User: Which surface of the DUF2513 domain-containing protein from Clostridium perfringens does this minibinder cover?

Target: MRLNLEIIRSIMLSVEENLSINELGNIDPLFPDDIVEYPELKTYPKNEVIFYIKKLIEFNLLVKGKKYINSDCPTVIGITEKGYIFIDKINSNDKWSKFKSYLKKAGTFTFETFIQVAISSMINS

Starting binder: NIAELRRQIKEFQRELAELMRQIDAAPDENSPEAQALVERFRRVFREERAVKRALDALLQAEEEEDQ

In silico complex, binder last:
């Protein structure tokens, strides 16, 4: 299956933008049904966005919250240290273009390999 | 008005904390009552985020004016 790298990047950046704390200093969970409607994500198929949220949780870039109300996808209550390293490597158009260029040279890759490459310091100058 | 936006955000953050407490205390997370609390939480959160964005914009503009 070919990965949609733009969805993956947009999820991480949008989650970072929307995470917030409540009065007690706890992170308010981001609901998947809201995440799919964020401005940079609402143009993608909702099932694809959900798929990549689950993958980012599985590969420890997003912190899993509880599942609520008939949802198969957990809420998101944070970004991991690995997740912040990933964001730092791709959070500008210049960095993102360089990263995609490296991946194009590498050819075929899995989600795990994509994440491993993204957090490697060799890719981002 | 920065002071008004800060007051609104504080009120929203307090409401969000109370709603989460009620959601976590619900004995059946799939009940209509828990669903209504979650829907209200999501709505209040969206409103808080909108006010926070407006506040950040005003603070950014004020910082630039002072420099």
């Amino acid at each position: 299956m070919r990965l949609n790298l733009e969805i993956i990047r947009s999820i991480m950046l949008s989650v970072e933008e929307n995470l917030s704390i409540n009065e007690l200093g706890n992170i308010d969970p981001l609901f998947p049904d809201d995440i799919v409607e964020y401005p940079e994500l609402k143009t993608y198929p909702k099932n694809e966005v959900i798929f990549y949220i689950k993958k980012l949780i599985e590969f420890n870039l997003l912190v899993k919250g509880k599942k609520y109300i008939n949802s198969d996808c957990p809420t998101v209550i944070g970004i991991t240290e690995k997740g912040y390293i990933f964001i730092d490597k791709i959070n500008s158009n210049d960095k993102w273009s360089k990263f995609k260029s490296y991946l194009k040279k590498a050819g075929t890759f899995t989600f795990e390999t994509f994440i491993q490459v993204a957090i490697s310091s060799m890719i981002n100058s | 008005n920065i002071a008004e936006l800060r007051r609104q955000i504080k009120e929203f953050q307090r409401e969000l904390a109370e709603l989460m407490r009620q959601i976590d205390a619900a004995p059946d997370e799939n009940s209509p009552e828990a669903q209504a609390l979650v829907e209200r939480f999501r709505r209040v959160f969206r409103e808080e985020r909108a006010v926070k964005r407006a506040l950040d914009a005003l603070l950014q503009a004020e910082e630039e004016e002072d420099q």

Model: It covers a surface made largely of loops. The target offers nonpolar side chains at Leu24, Pro29, Leu30, Phe31, Tyr68 and Ile69, along with charges such as Glu17, Asp28, Asp34 and Lys66. The binder lays two helices across them. All the structures and outcomes here are computed predictions, untested by experiment.

User: What happens to binding in the mutant with Ala17Leu and Arg49Lys?

Model: It is predicted to go down, so the starting design stays. In the binder's first helix, Leu17 touches the target's Asn22 and Leu24, as alanine does. In the second, Lys49 keeps arginine's hydrogen bond to the target's Ser20 but trades the backbone of Glu17 for that of Asn18. The binder's Gln13 and Arg14 also lose contacts around the target's Glu23. Either mutation could be responsible.

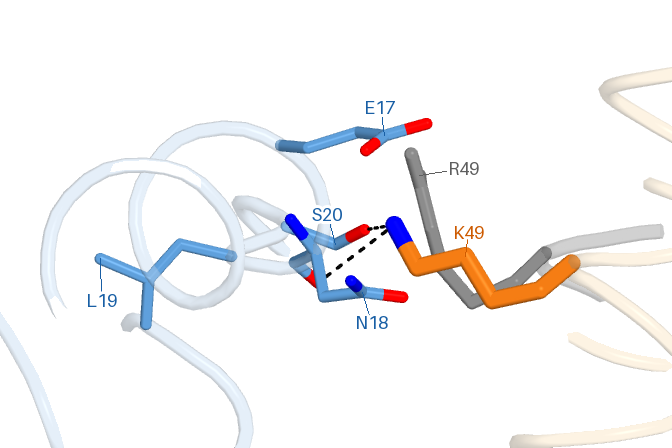
Arg49Lys is shown near the target's Glu17, Asn18 and Ser20, with the old side chain gray, the new one orange and target residues blue. Throughout, dashed lines are the polar contacts of just the one model drawn; the discussion ignores those that don't recur across predictions.

User: Does Gln8Arg with Phe45Gln leave binding better or worse?

Model: Better, by prediction, and this mutant becomes the best design so far. Binder position 8 has no steady target contact either way. In the second helix, Phe45 lies against the target's Ser20, Asp28 and Leu30, whereas Gln45 hydrogen-bonds to the backbone of Pro29. The binder's Gln13 lets go, while its Asn30 and Val38 gain contact with the target's Ile69 and Tyr68, respectively. An amide may suit this exposed backbone, though neither mutation is tested alone.

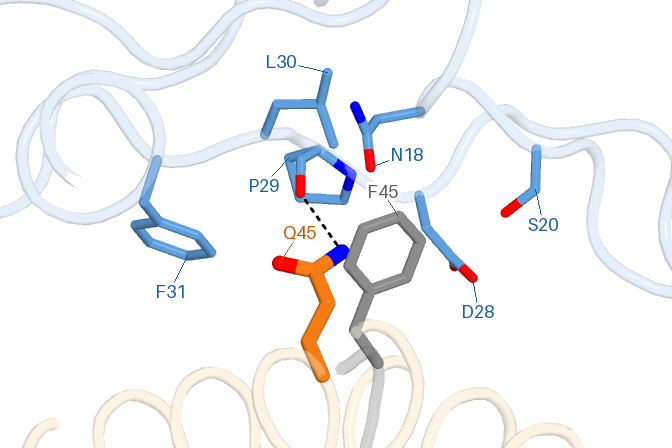
Phe45Gln is shown with the target's Ser20, Asp28, Pro29 and Leu30.

User: Suppose I say Val38His would impair recognition of the target. True?

Model: True, the predicted impairment is severe, and valine stays. The binder's Val38, in the second helix, nestles against the target's Phe31 and Tyr68. With histidine, no reliable bound arrangement emerges. A larger, more polar ring probably fits poorly against these aromatic side chains.

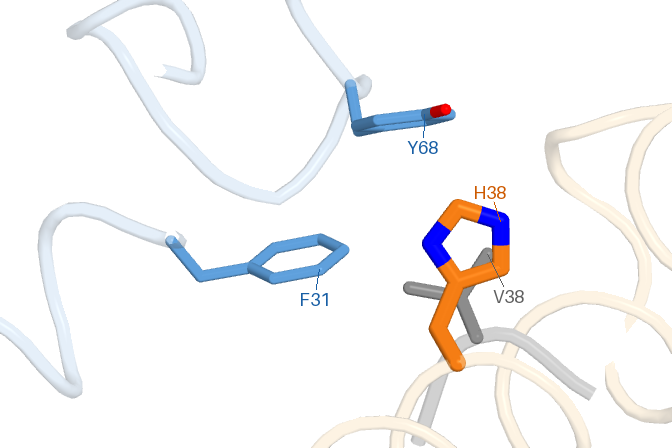
Val38His is shown with the target's Phe31 and Tyr68.

User: Is binding lower or higher after Arg49Gln?

Model: Higher in the prediction, so the mutation is carried forward. In the best design so far, the binder's Arg49 simply rests against the target's Tyr38. Gln49 hydrogen-bonds to that tyrosine and also touches Asn18, although the binder's Asn30 loses the target's Ile69. A shorter, uncharged side chain seems to fit this spot better.

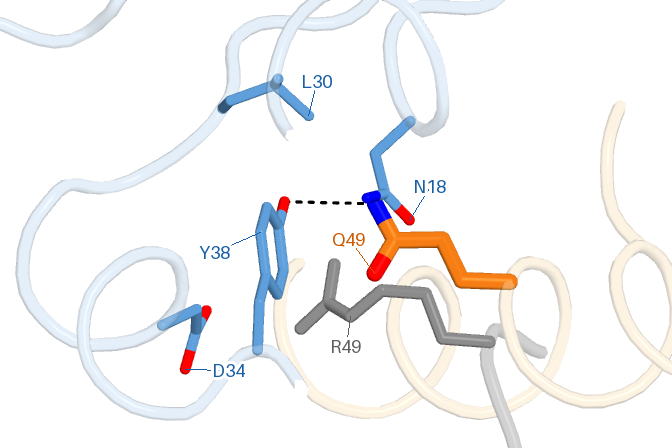
Arg49Gln is shown with the target's Asn18 and Tyr38.

User: What does Glu48Tyr do to binding?

Model: It likely stays put in the model, and the mutation is not kept. The binder's Glu48, in the second helix, sits near the target's Asp28, another negative charge. Tyrosine removes that pairing and touches the target's Ser20, but without evident benefit, so any repulsion may be mild.

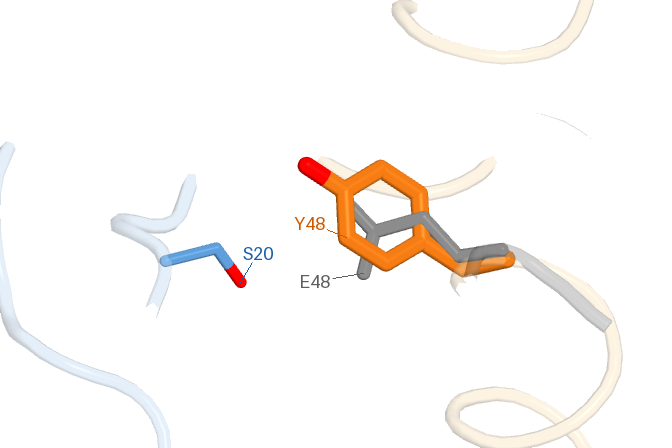
Glu48Tyr is shown with the target's Ser20.

User: Tell me whether Asp56Lys binds better or worse than the best design so far.

Model: It is predicted to bind better, and it becomes the new best. Late in the binder's second helix, Asp56 has no steady partner. Lys56 forms a salt bridge with the target's Glu17, and the binder's Asn30 regains the target's Ile69. Replacing a short acid with a long, positive side chain near a glutamate plausibly explains the gain.

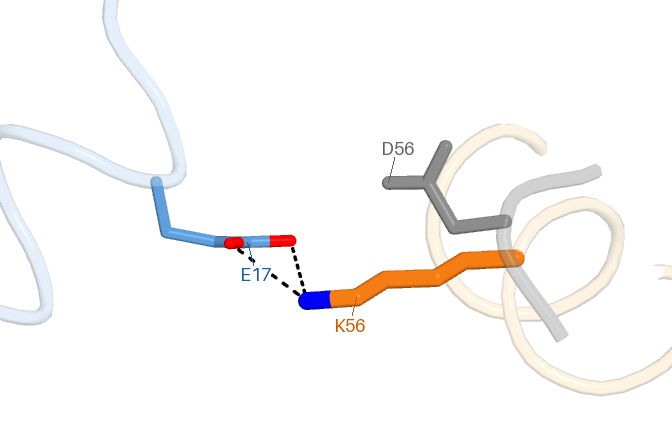
Asp56Lys is shown with the target's Glu17.

User: Would Arg21Gln impair recognition?

Model: No, predicted recognition holds steady, so arginine stays. In the binder's first helix, Arg21 only grazes the target's Leu24. Glutamine settles against it more fully, but that contact apparently adds little.

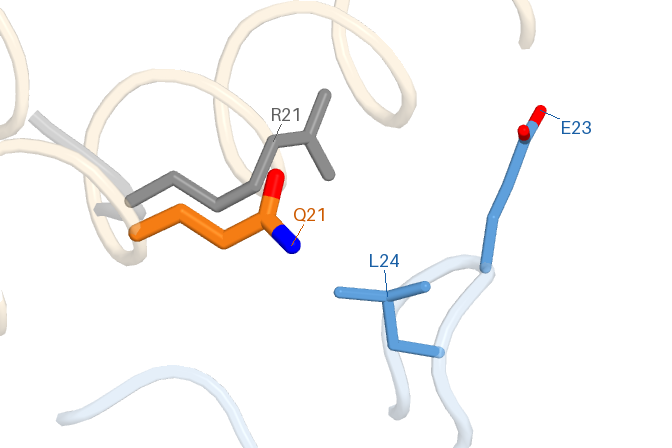
Arg21Gln is shown with the target's Glu23 and Leu24.

User: Does Glu29Tyr make binding lower or higher?

Model: Neither; the computed binding is essentially the same, and glutamate stays. Glu29, in the binder's connecting loop, forms a salt bridge with the target's Lys66. Tyrosine hydrogen-bonds to that lysine and lies against both it and Tyr68. The binder's Ile23 gains contact with the target's Tyr68, while its Asn30 loses Ile69. These exchanges may roughly cancel.

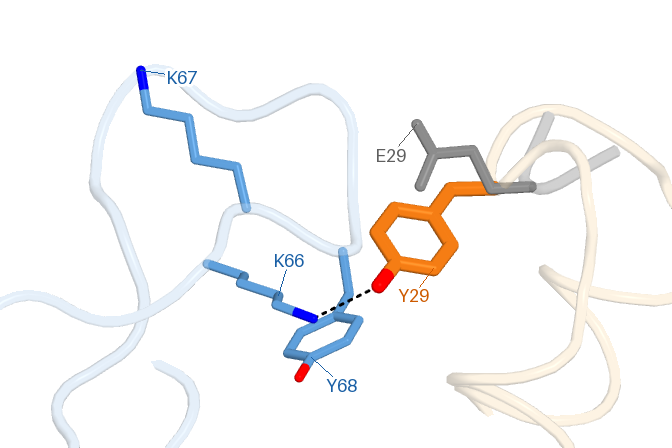
Glu29Tyr is shown with the target's Lys66 and Tyr68.

User: What happens with Ile23Val and Arg42Gln together?

Model: Predicted binding drops sharply, with no trustworthy placement on the target, and both are discarded. The binder's Ile23, in the first helix, only brushes the target's Tyr68. Its Arg42, in the second, lies against the target's Phe31 and forms a salt bridge with Asp34. Losing that charge is a plausible cause, but trimming the isoleucine could also disturb the binder's own packing.

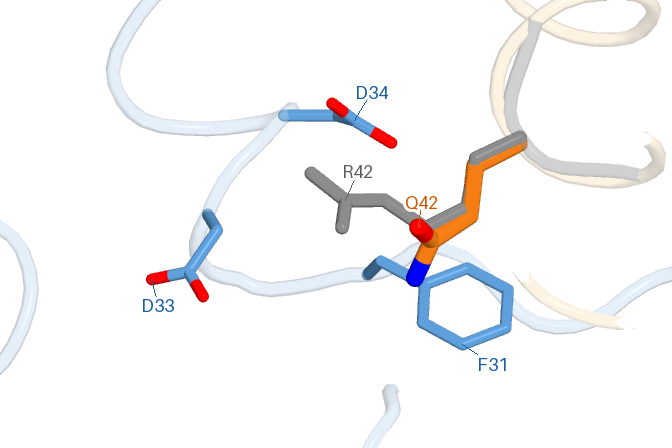
Arg42Gln, with the mutant laid onto the earlier design's pose, is shown by the target's Phe31, Asp33 and Asp34.

User: Does Asn30Asp leave binding better or worse?

Model: Neither; it looks about equal in the prediction, so asparagine stays. Both residues touch the target's Ile69 from the binder's loop. Their shapes are similar, and the added charge seems to matter little.

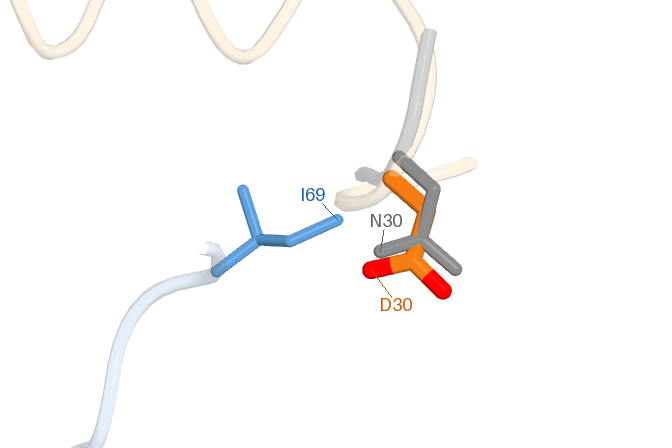
Asn30Asp is shown with the target's Ile69.

User: Is it true that Gln35Thr would impair recognition?

Model: No, recognition is expected to stay steady, and glutamine remains. Early in the binder's second helix, Gln35 rests against the target's Ile69. The shorter threonine hardly reaches it, which suggests this contact contributes little.

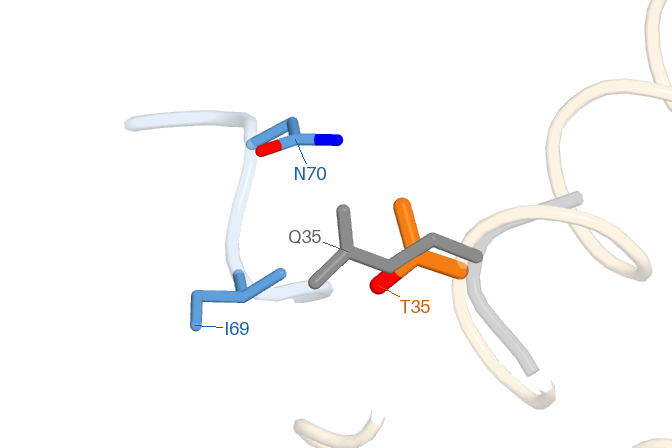
Gln35Thr is shown with the target's Ile69 and Asn70.

User: Is binding lower or higher after Phe41Tyr?

Model: It is modelled as essentially the same, so phenylalanine stays. The binder's Phe41, in the second helix, sits against the target's Asp28, Pro29 and Phe31. Tyrosine keeps the contacts with Pro29 and Phe31 and hydrogen-bonds to Asp28, while the binder's Lys52 gains a hydrogen bond to the target's Ser20. The new bonds may only repay the cost of displacing water.

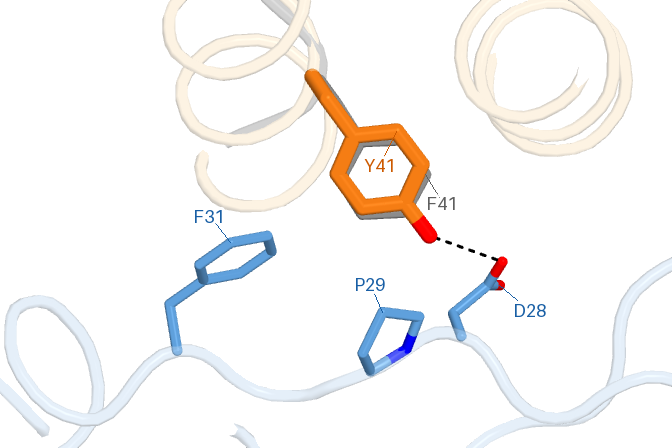
Phe41Tyr is shown with the target's Asp28, Pro29 and Phe31.

User: What happens to binding when Asn30Asp is paired with Arg40Glu?

Model: It is predicted to stay put, and neither is kept. The binder's Asp30 again touches the target's Ile69, like asparagine. Position 40, in the second helix, has no steady target contact with either charge, which may be why the reversal is tolerated.

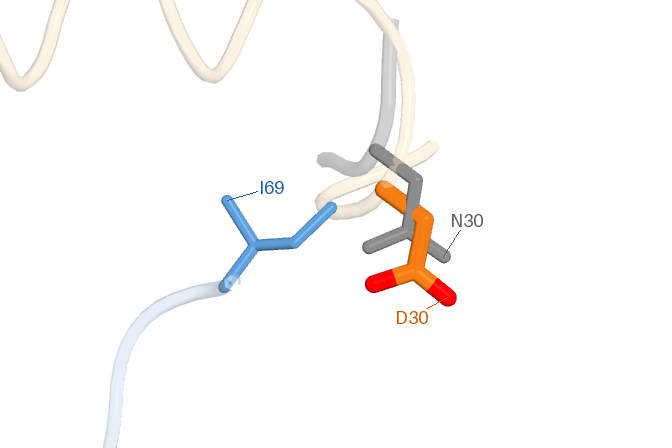
Asn30Asp, from the double mutant, is shown with the target's Ile69.

User: Is Ile23Asp with Gln45Tyr better or worse than the best design so far?

Model: Far worse, by prediction, with no dependable bound structure, so both are dropped. Tyrosine removes the amide with which the binder's Gln45 hydrogen-bonds to the backbone of the target's Pro29, and adds bulk. Aspartate puts a charge in place of the binder's nonpolar Ile23, at the edge of the target's Tyr68. Both mutants altering Ile23 fare very badly, but each carries another mutation, so its role remains uncertain.

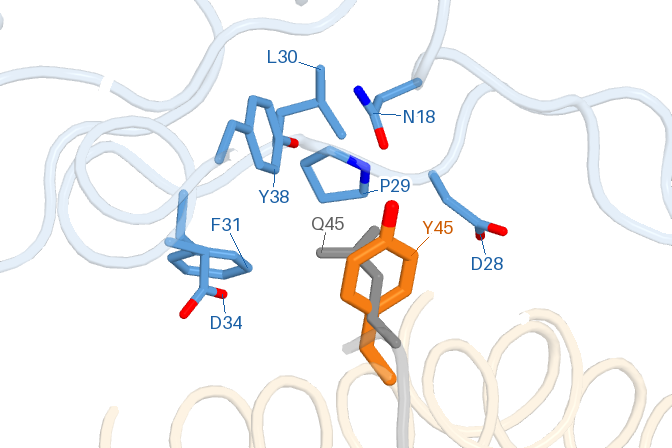
Gln45Tyr is shown with the target's Asp28, Pro29, Leu30 and Phe31.

User: Say I claim that Leu16Pro would impair recognition. True?

Model: True, according to the prediction, and leucine stays. Either residue at binder position 16 makes only glancing contact with the target's Asp28, so the contacts do not explain the loss. Proline lacks the backbone hydrogen needed for helical hydrogen bonding and may distort the first helix.

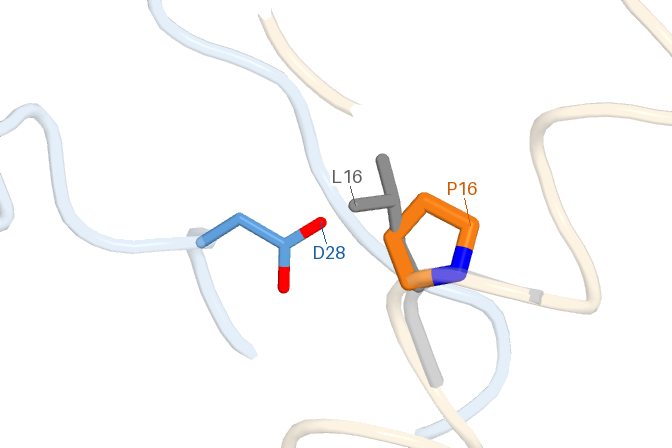
Leu16Pro is shown with the target's Asp28.

User: Does binding end up lower or higher with Arg46Met?

Model: Neither; it is computed to be much the same, and arginine stays. In the binder's second helix, Arg46 lies against the target's Asp34 and forms a salt bridge with it. Methionine gives up the bridge but touches the target's Asp34 and Tyr38, and the binder's Arg42 makes added contact with Asp34. Close packing can apparently stand in for the charge.

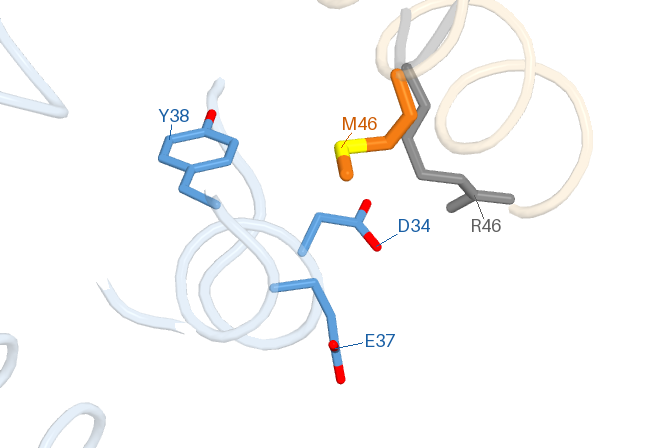
Arg46Met is shown with the target's Asp34 and Tyr38.

User: And what happens with Arg46Tyr?

Model: Predicted binding goes down, so arginine stays again. The binder's Tyr46 has no steady target contact, losing both the salt bridge and the packing with the target's Asp34. Since methionine is tolerated, the likelier problem is that a rigid ring cannot follow the surface as a flexible chain does.

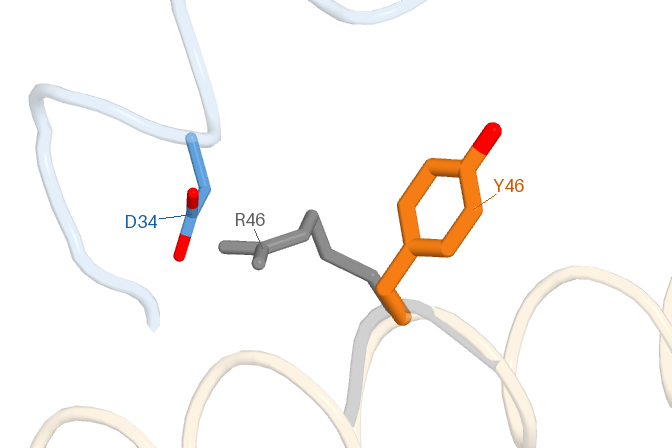
Arg46Tyr is shown with the target's Asp34.

User: Does Gln49Ile leave binding better or worse?

Model: Neither; the predictions are about equal, and glutamine stays. The binder's Ile49 still touches the target's Asn18 and Tyr38 but cannot hydrogen-bond to the tyrosine. Meanwhile, the binder's Arg53 gains a hydrogen bond to the target's Asn18 and a salt bridge with its Glu40. Either fit matters more than glutamine's hydrogen bond, or these new contacts compensate.

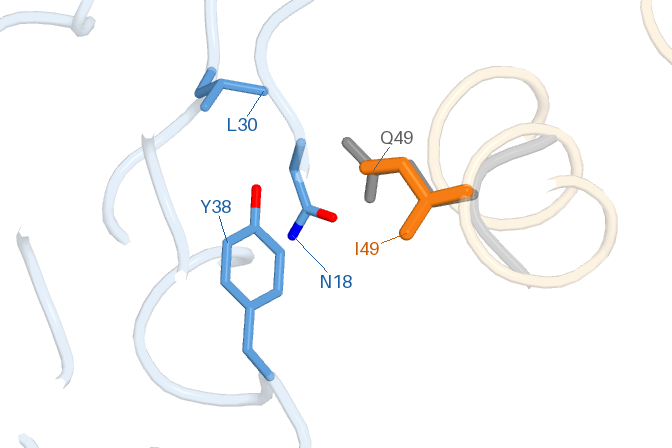
Gln49Ile is shown with the target's Asn18 and Tyr38.

User: Which design is best overall?

Model: The one carrying Gln8Arg, Phe45Gln, Arg49Gln and Asp56Lys. It is predicted to bind far better than the starting design, with a confidently modelled interface.

Final binder: NIAELRRRIKEFQRELAELMRQIDAAPDENSPEAQALVERFRRVQREEQAVKRALKALLQAEEEEDQ

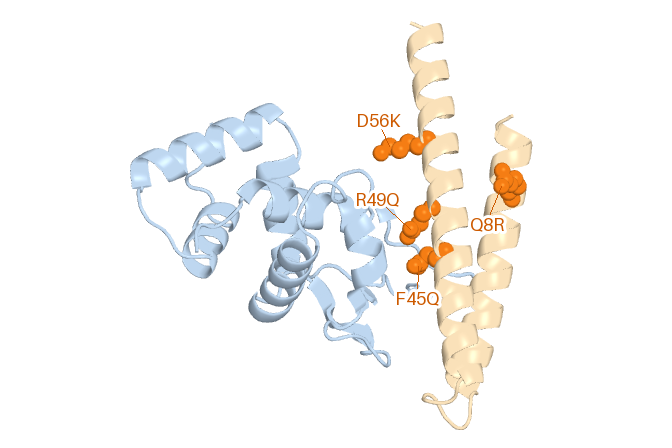
The final complex is shown with the target pale blue, the binder pale orange and the side chains that differ from the start as orange spheres.

User: What does this target want from a binder?

Model: The predictions favor an interface carried mainly by the binder's second helix. They favor a compact nonpolar residue at 38 against the target's Phe31 and Tyr68, and an aromatic ring at 41 over Pro29 and Phe31. Arg42, paired with the target's Asp34, and Gln45, bonded to the backbone of Pro29, look worth keeping, though neither is changed alone.

Farther along, they favor a long, flexible side chain at 46 beside the target's Asp34, a medium-sized uncharged one at 49 against Asn18 and Tyr38, and a positive one at 56 that reaches Glu17. Binder positions 21, 29, 30, 35, 40 and 48 tolerate the mutations tried, without gain.

The changes to avoid are histidine at 38, tyrosine at 46 and proline at 16 in the first helix. Changing Ile23 calls for caution, as does the pairing of Ala17Leu with Arg49Lys, and an extra contact alone is no promise of better predicted binding.